# Substitutions in a minibinder against a Micrococcales Tat pathway signal sequence domain protein

Target sequence, possibly a single domain of the protein: MPTPVSAPMILNDSRSVPHLLVSSAATYAIALVDPRGLDRTSLRAYRAANSAFTAWMAWAVLSTETPDLSRRARAGAAVGGAALGLASARWSERLDGRMHERLSRWGVRRPRVLLAAGSTALGVLGWWRGRQDAAEDLRPES

Starting binder, 65 residues: MVVQHTFVFILRDAAREAKRQTEAAGDDPKSPEGNARMFSRLLTPLSARLRVAGRELVELHDAVA

Predicted structure:
């Protein structure tokens, strides 16, 4: 029985449309939040959400692109990505703030919305690139 | 969110290259030895590309200041 058993796991298929929809919604929602205005507890939650999201995306990419790589190796790389994100959190938050201020100086009325849309667009482009690369693998004898 | 998507983009490219190199070498990724070699092929360029990307993002940060 070729089965829909993989349906709950379609979110871990980094080329799937459901994956795109979830990752885009998460990207947009997180990017709307300005970390400069968060108290300590909320900032920890923001950073945790970012790291969990990054780990999920890394897991999905590795599960899709290198399914034969051991579960331990894929999980380790995903956790490593989350750890790297936490280690660089202050720096990335400063970059976000500087981009926000630059957009404000350019006269953008809603810098958070533009940053959220731009971040989402970046994710969509990465997803699209991954689908195009997969399609190219199937061309001439790939 | 830019940093996170940059990481995932680099990871995808590294994963695809590691798979190609494992196939070209004739390694069996399901064997412990072949799996370890594929993981090593993934990590080596990943660290190098992350260092390059990190420098570029630092330069962007300084330029935005």
């Amino acid at each position: 029985m070729p089965t829909p058993v993989s349906a709950p796991m379609i979110l871990n298929d980094s080329r799937s449309v459901p994956h795109l929809l979830v990752s885009s919604a998460a990207t947009y929602a997180i990017a709307l939040v300005d970390p400069r205005g968060l108290d300590r507890t909320s900032l920890r939650a923001y950073r945790a959400a970012n790291s969990a999201f990054t780990a999920w995306m890394a897991w999905a990419v590795l599960s899709t692109e290198t399914p034969d790589l051991s579960r331990r190796a894929r999980a380790g790389a995903a956790v490593g990505g989350a750890a790297l994100g936490l280690a660089s959190a202050r720096w990335s938050e400063r970059l976000d703030g500087r981009m926000h201020e630059r957009l404000s100086r350019w006269g953008v009325r809603r810098p958070r919305v533009l940053l959220a849309a731009g971040s989402t667009a970046l994710g969509v482009l990465g997803w699209w690139r991954g689908r195009q690369d997969a399609a190219e693998d199937l061309r001439p004898e790939s | 969110m830019v940093v996170q998507h940059t990481f995932v983009f680099i990871l995808r490219d590294a994963a695809r290259e590691a798979k190609r190199q494992t196939e070209a070498a004739g390694d069996d990724p399901k064997s412990p030895e072949g799996n370890a070699r594929m993981f090593s092929r993934l990590l080596t360029p990943l660290s190098a590309r992350l260092r390059v990307a990190g420098r570029e993002l630092v330069e962007l940060h300084d330029a935005v200041a």

The site is mostly helical. The binder's first helix runs from target Thr27 and Phe53 toward a charged patch around Glu65 and Asp133. Its second helix meets the target's Asp68–Ser70 loop and the helix carrying Trp91 and Arg102.

Nothing here was tested experimentally: all structures and binding effects are model predictions. Each variant is built on, and compared with, the current lead, initially the starting binder. Substituted residues belong to the binder, and the partners they touch belong to the target.

## His61 to Tyr, Ala65 to Leu

His61 rests on target Trp91 and Leu95 and hydrogen-bonds to Arg98, which Ala65 only grazes. The variant comes out ahead in the prediction and becomes the current lead. Tyr61 packs against Leu95 and Met99, while Leu65 lies along Arg102 and hydrogen-bonds to it through its backbone. Added nonpolar contact probably helps, though either substitution could be responsible.

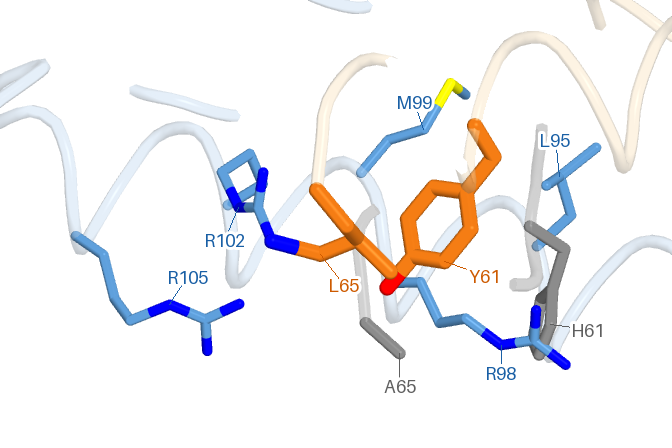
His61 to Tyr and Ala65 to Leu near Leu95, Met99 and Arg102, with old side chains gray, new ones orange and target residues blue. Throughout, dashed lines are the polar contacts of just the one model drawn; the discussion ignores those that don't recur across predictions.

## Arg16 to Ala, Met38 to Ala

Arg16 forms salt bridges with target Glu65, Asp133 and Asp137, and Met38 covers Asp68 and Leu69. The pair is predicted to impair binding. Both alanines barely reach the target. Leaving the acidic patch without its positive partner is a likely cost, possibly compounded by lost loop packing.

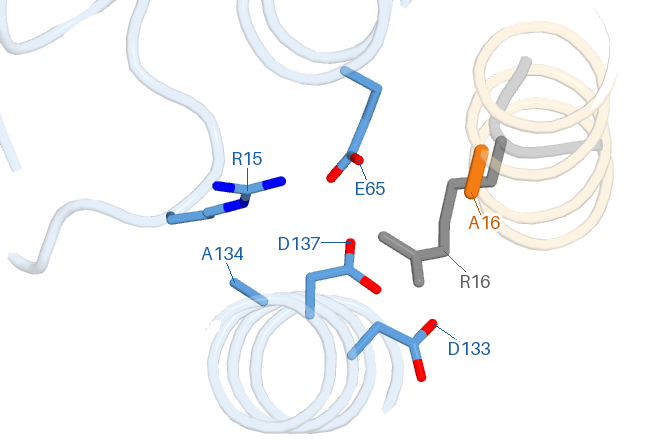
Arg16 to Ala beside target Glu65, Asp133 and Asp137.

## Glu33 to Asp, Asn35 to Asp, Val64 to Leu

Glu33 has no stable partner, Asn35 hydrogen-bonds to target Asp68 and Ser70, and Val64's backbone bonds to Arg102. The prediction hardly moves, so the lead stays. Asp33 remains free, Asp35 holds only Ser70, and Leu64 adds packing on Arg98, Met99 and Arg102. Gains and losses may cancel.

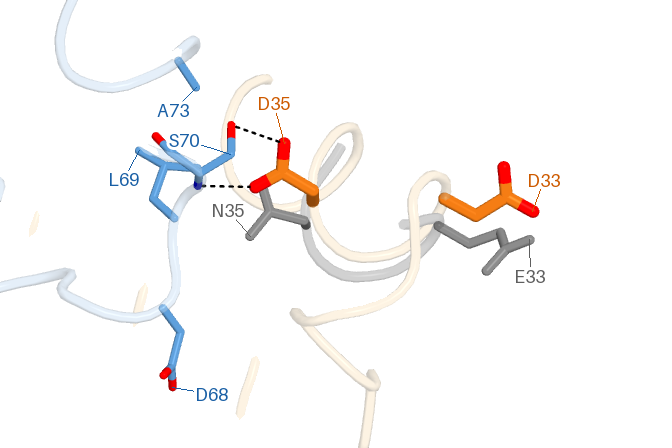
Asn35 to Asp and Glu33 to Asp, shown with target Asp68, Leu69 and Ser70.

## Met38 to Gln, Val58 to Arg

Met38 lies against target Asp68 and Leu69, and Val58 against Trp91. The calculation finds little difference, and neither substitution is kept. Gln38 retains Leu69 and Arg58 retains Trp91, suggesting that long polar side chains can supply this packing through their carbon stems.

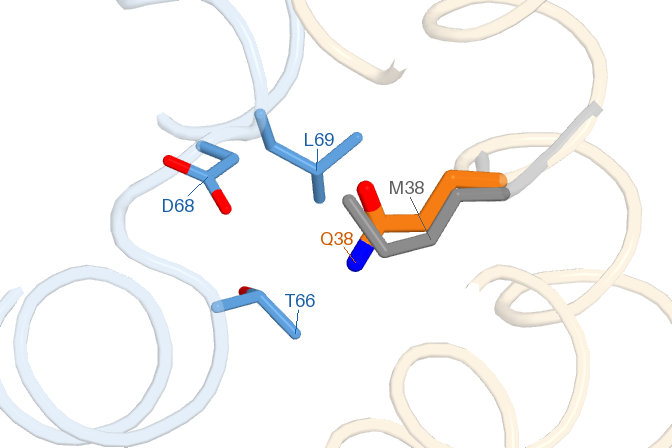
Met38 to Gln near target Thr66, Asp68 and Leu69.

## Leu11 to Ile, Arg16 to Asn, Leu50 to Ile, Tyr61 to Phe

Leu11 contacts target Ala58 and Leu62, Arg16 spans the acidic patch, Leu50 brushes Leu84, and Tyr61 covers Leu95 and Met99. This variant is disfavored by the calculation. Ile50 and Phe61 behave like their predecessors, but Ile11 loses Ala58 and Asn16 offers only a hydrogen bond to Glu65. Binder Lys19 picks up Asp137, apparently without replacing what the arginine provided.

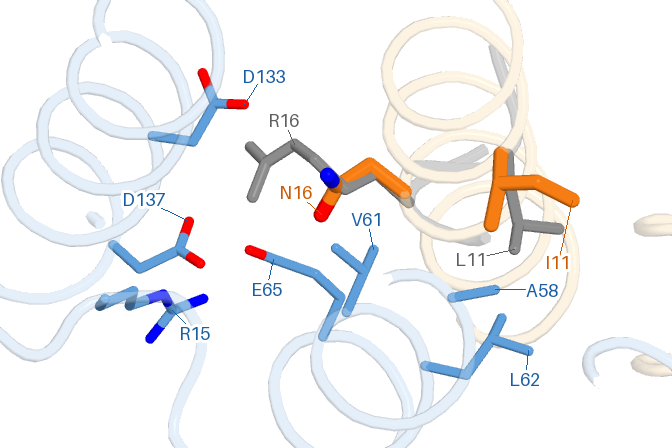
Arg16 to Asn and Leu11 to Ile, with target Ala58, Leu62, Glu65 and Asp133.

## Arg16 to Lys, Asn35 to Leu, Met38 to Gln, Leu65 to His

Arg16 pairs with the target's acids, Asn35 and Met38 hold the Asp68–Ser70 loop, and Leu65 rests on Arg102. The combination is predicted to destabilize the complex greatly. Lys16 keeps a salt bridge only to Asp133, Leu35 cannot make side-chain hydrogen bonds, Gln38 loses Asp68, and His65 scarcely reaches Arg102. Weakening several regions at once probably explains the large drop.

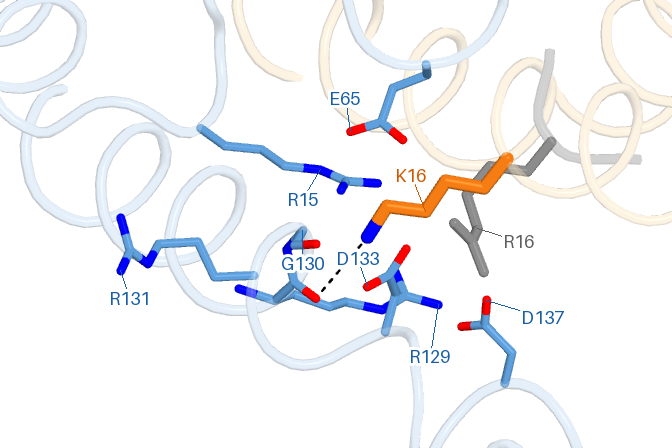
Arg16 to Lys among target Glu65, Asp133 and Asp137.

## Phe9 to Tyr, Leu11 to Asn, Lys19 to Arg, Leu65 to Phe

Phe9 sits on target Gly126 and Arg129, Leu11 on Ala58 and Leu62, and Leu65 on Arg102, while Lys19 skims Glu65 and Thr66. The variant falls far behind in the prediction. Arg19 gains salt bridges and Phe65 reaches Met99 and Trp106. However, Tyr9 trades Arg129 for a bond to Gly123's backbone, and Asn11 nearly loses contact. A polar amide facing that nonpolar surface is a plausible culprit.

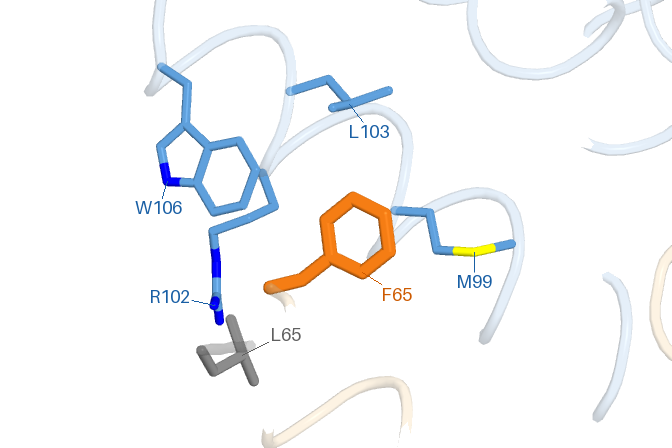
Leu65 to Phe near target Met99, Arg102 and Trp106, with the old binder superimposed on the new pose.

## Gln4 to Ser, Tyr61 to Trp

Gln4 only skims target Asn50, Thr54 and Met57, and Tyr61 packs on Leu95 and Met99. Predicted binding is essentially unchanged, and the lead stands. Ser4 hydrogen-bonds to Thr54, and Trp61 exchanges Met99 for Arg98. Position 61 seems to accommodate a larger ring without clear benefit.

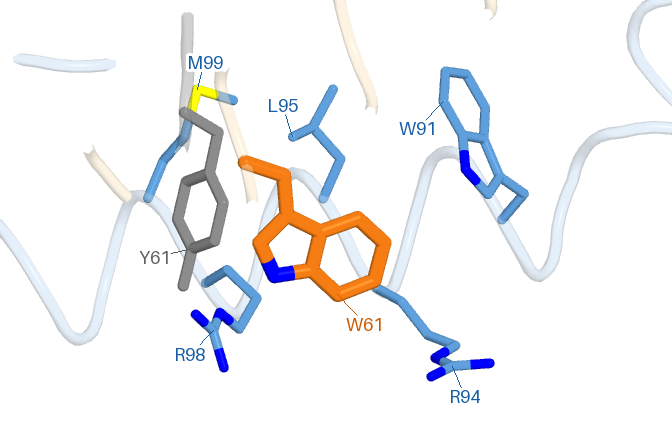
Tyr61 to Trp beside target Leu95, Arg98 and Met99.

## Val2 to Ile, Phe9 to His, Lys19 to Glu, Leu50 to Glu

Val2 touches target Leu122 and Phe9 covers Gly126 and Arg129, whereas Lys19 and Leu50 are peripheral. The calculation disfavors this set. Ile2 moves to Met99 and Ser119, His9 gives up Arg129 for Leu122, and both glutamates stay marginal. Losing the ring's contact with Arg129 may matter, but the contacts single out no cause.

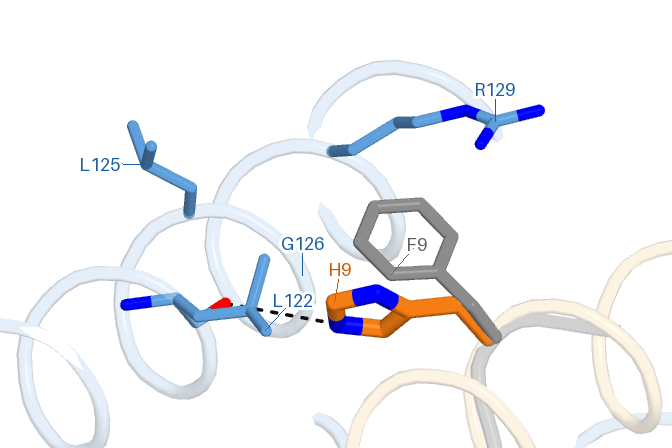
Phe9 to His near target Leu122, Gly126 and Arg129.

## Met1 to Trp, His5 to Ile, Asp13 to Glu, Asn35 to Arg

Met1 nestles among target Thr27, Ile30, Ala31 and Phe53. His5 hydrogen-bonds to Thr27, Asp13 pairs with Arg129, and Asn35 holds Asp68 and Ser70. These substitutions are predicted to impair binding severely. Trp1 shifts toward Ser92 and Met99, Ile5 touches only Ser119, Glu13 loses the salt bridge, and Arg35 loses the loop hydrogen bonds. The binder's N-terminus appears to be unseated.

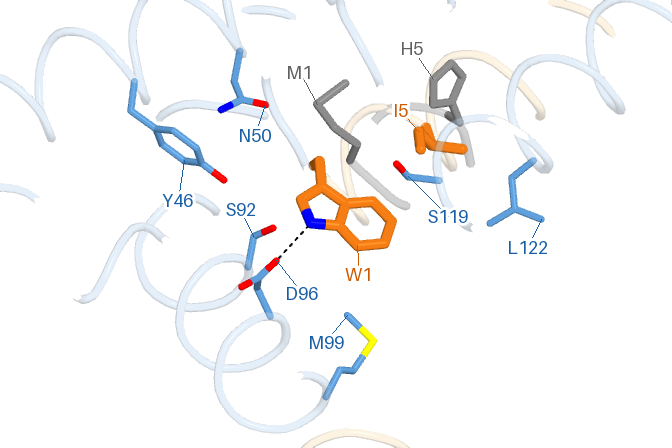
Met1 to Trp and His5 to Ile, with target Ser92, Asp96, Met99 and Ser119.

## Val3 to Phe, Leu65 to Phe

Val3 contacts target Trp91 and Ser92, and Leu65 contacts Arg102. The variant comes out level in the prediction and is set aside. Phe3 adds Leu95, and Phe65 adds Met99, Leu103 and Trp106. The contacts do not explain why this extra packing brings no gain.

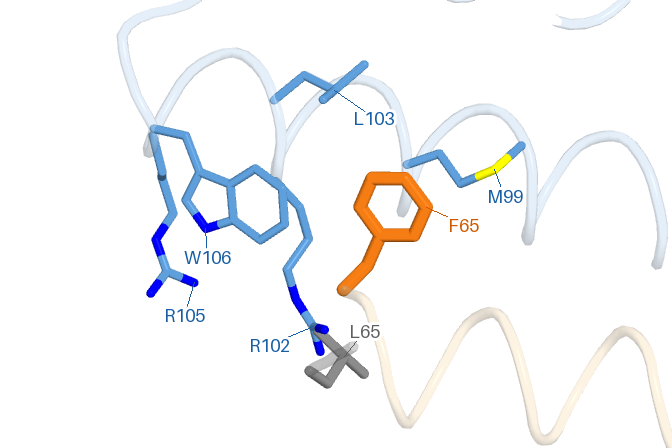
Leu65 to Phe against target Met99, Arg102, Leu103 and Trp106.

## Phe7 to Pro, Phe39 to Met

Phe7 lies on target Thr54 and Gly81, and Phe39 on Leu69 and Ala73. The pair is predicted to destabilize the complex. Met39 keeps the same partners, but Pro7 has none. Proline is the likelier cause, since it removes the ring and tends to distort helices.

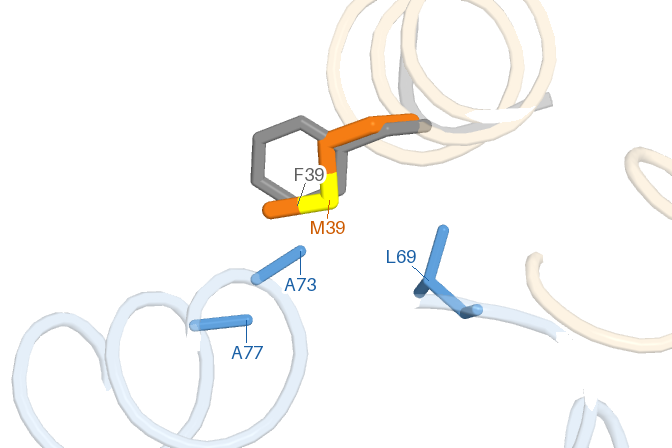
Phe39 to Met beside target Leu69, Ala73 and Ala77.

## Val2 to Leu, Asn35 to Gln, Val58 to Arg

Val2 touches target Leu122, Asn35 bonds to the Asp68–Ser70 loop, and Val58 meets Trp91. The calculation favors this variant, making it the current lead. Leu2 switches to Met99, Gln35 preserves the loop hydrogen bonds, and Arg58 stays on Trp91. Binder Leu11 and Leu42 also gain packing, on target Val61 and Leu62 respectively. A slightly different fit may underlie the gain, but no substitution is isolated.

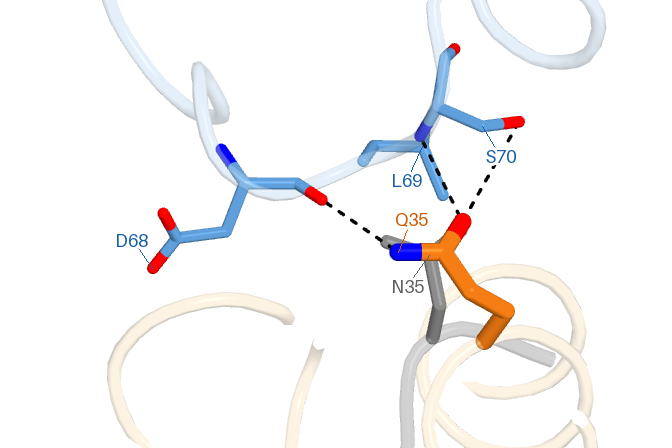
Asn35 to Gln at target Asp68, Leu69 and Ser70.

## Phe7 to Trp, Phe9 to Tyr, Leu57 to Ala

Phe7 covers target Thr54 and Gly81, Phe9 covers Gly126 and Arg129, and Leu57 leans on Trp91. The result comes out far behind in the prediction. Trp7 leaves Thr54 for Leu84, Tyr9 leaves Arg129 and bonds to the backbone of Gly123 and Trp127, and Ala57 barely reaches Trp91. Larger rings may displace the first helix, as binder Arg16 also loses Asp133.

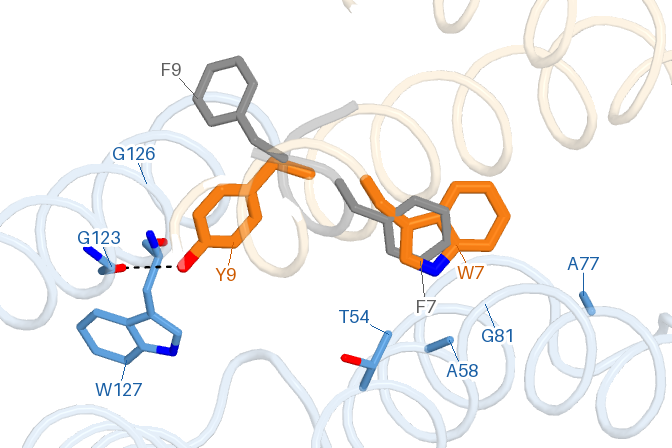
Phe9 to Tyr and Phe7 to Trp near target Thr54, Gly81, Gly123 and Gly126.

## Phe7 to Tyr, Pro29 to Trp, Phe39 to Met, Tyr61 to Asn

Phe7 rests on target Thr54 and Gly81, Pro29 on Asp68, Phe39 on Leu69 and Ala73, and Tyr61 now on Arg94, Leu95 and Arg98. The calculation strongly disfavors the combination. Trp29 and Met39 keep their partners. Tyr7 bonds to Ala77's backbone but loses Thr54, and Asn61 bonds to Arg98 but covers less surface. The new hydrogen bonds seemingly cannot repay the lost packing.

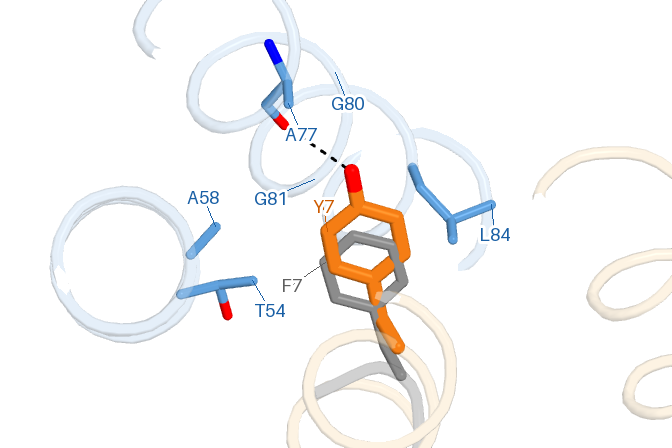
Phe7 to Tyr among target Thr54, Ala77, Gly81 and Leu84.

## Gln35 to Asp, Met38 to Gln, Leu65 to Ala

Gln35 and Met38 hold the target's Asp68–Ser70 loop, while Leu65 packs on Arg98 and bonds through its backbone to Arg98 and Arg102. The prediction is about even, leaving the lead in place. Asp35 keeps Ser70 and Gln38 keeps Leu69, which may be enough for the loop. Ala65 barely makes contact, and binder Val64 loses its bond to Arg102.

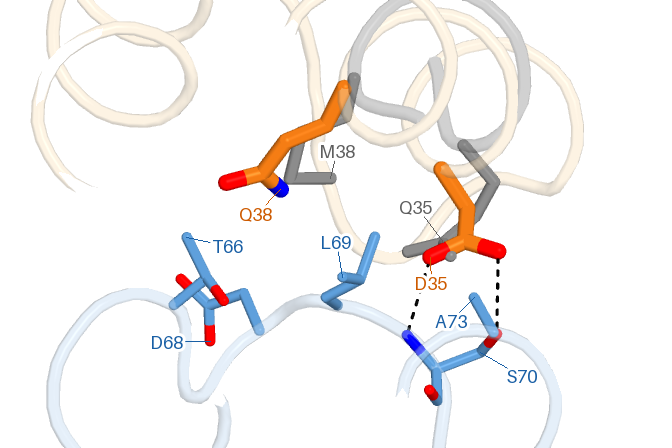
Gln35 to Asp and Met38 to Gln beside target Asp68, Leu69 and Ser70.

## Gln35 to Asp, Met38 to Gln, Val64 to Leu, Leu65 to Ala

This repeats the previous substitutions and also replaces Val64, whose backbone bonds to target Arg102. The variant is predicted to improve binding and becomes the current lead. Leu64 packs on Arg98, Met99 and Arg102, and both its backbone and Ala65's bond to Arg102. As the only difference from the previous variant, Leu64 earns the credit, probably by securing the binder's C-terminus. Its earlier appearance brought no net gain, so context seems to matter.

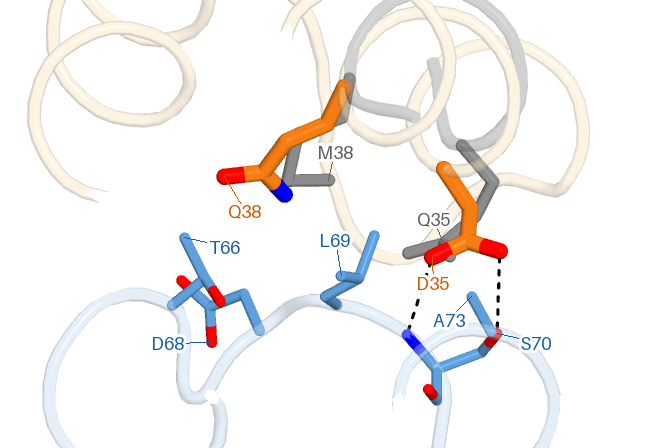
Gln35 to Asp and Met38 to Gln with target Thr66, Asp68, Leu69 and Ser70.

## Val3 to Phe, Leu11 to Ile

Val3 touches target Ser92, and Leu11 touches Ala58, Val61 and Leu62. The calculation has no clear preference, so the lead is retained. Phe3 moves to Ser88 and Ile11 keeps only Leu62. Position 11 appears to tolerate this nonpolar exchange.

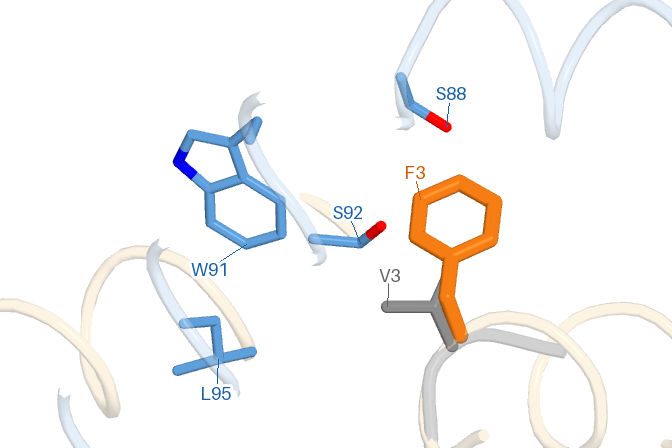
Val3 to Phe near target Ser88, Trp91 and Ser92.

## Met1 to Arg, Tyr61 to Phe

Met1 sits among target Thr27, Ile30, Ala31 and Phe53, and Tyr61 lies along Arg94, Leu95 and Arg98. The variant comes out behind in the prediction and is dropped. Phe61 keeps those partners and adds Trp91, while Arg1 abandons the pocket to bond with Ser92 and Ser119. A charge probably suits that largely nonpolar pocket poorly.

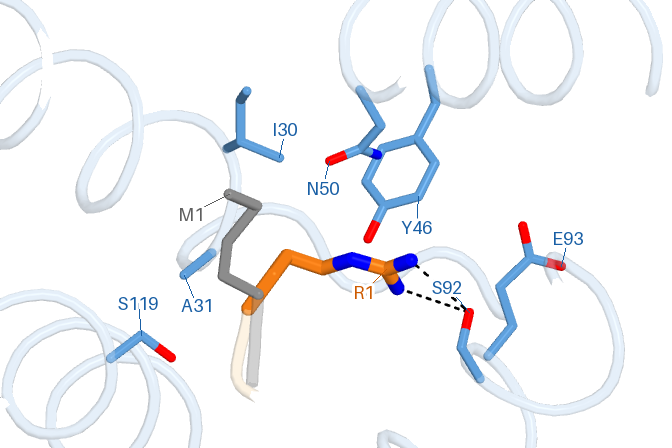
Met1 to Arg, with target Ile30, Ala31, Ser92 and Ser119.

## The final design

The best design carries Val2 to Leu, Asn35 to Asp, Met38 to Gln, Val58 to Arg, His61 to Tyr and Val64 to Leu, with position 65 back at Ala. It comes out far ahead of the starting binder in the prediction, with a confidently modelled interface.

Final sequence: MLVQHTFVFILRDAAREAKRQTEAAGDDPKSPEGDARQFSRLLTPLSARLRVAGRELRELYDALA

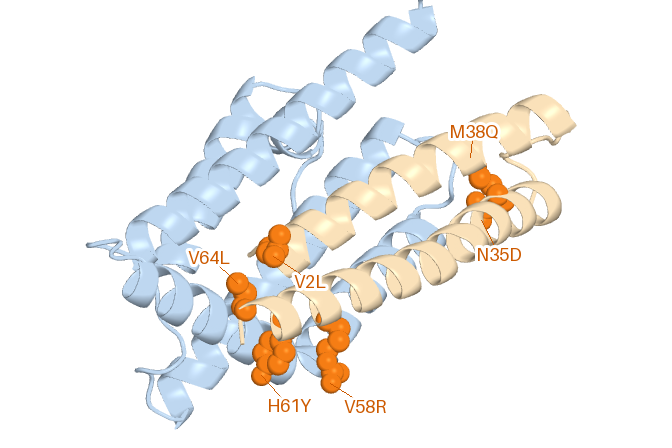
The final complex, with the target pale blue, the binder pale orange and side chains that differ from the start as orange spheres.

## What the predictions favor

Most substitutions came in groups, so these preferences are inferences. On the binder's first helix and N-terminus, the predictions favor Met1 in the pocket by target Phe53, His5 bonded to Thr27, phenylalanines at 7 and 9 against glycine-bearing surfaces, and a nonpolar residue at 11. Asp13 pairs with target Arg129, and Arg16 spans Glu65, Asp133 and Asp137.

On the second helix, they favor Asn, Gln or Asp at 35 to hydrogen-bond with target Ser70, an aromatic ring at 61 over Leu95, and leucine at 64 against Arg98, Met99 and Arg102. Binder positions 3, 38, 58 and 65 look more permissive.

The predictions argue against bulk or charge at position 1, proline at 7, larger or more polar rings at 7 and 9, a polar residue at 11, replacing Arg16, and giving up the hydrogen bonds at 35.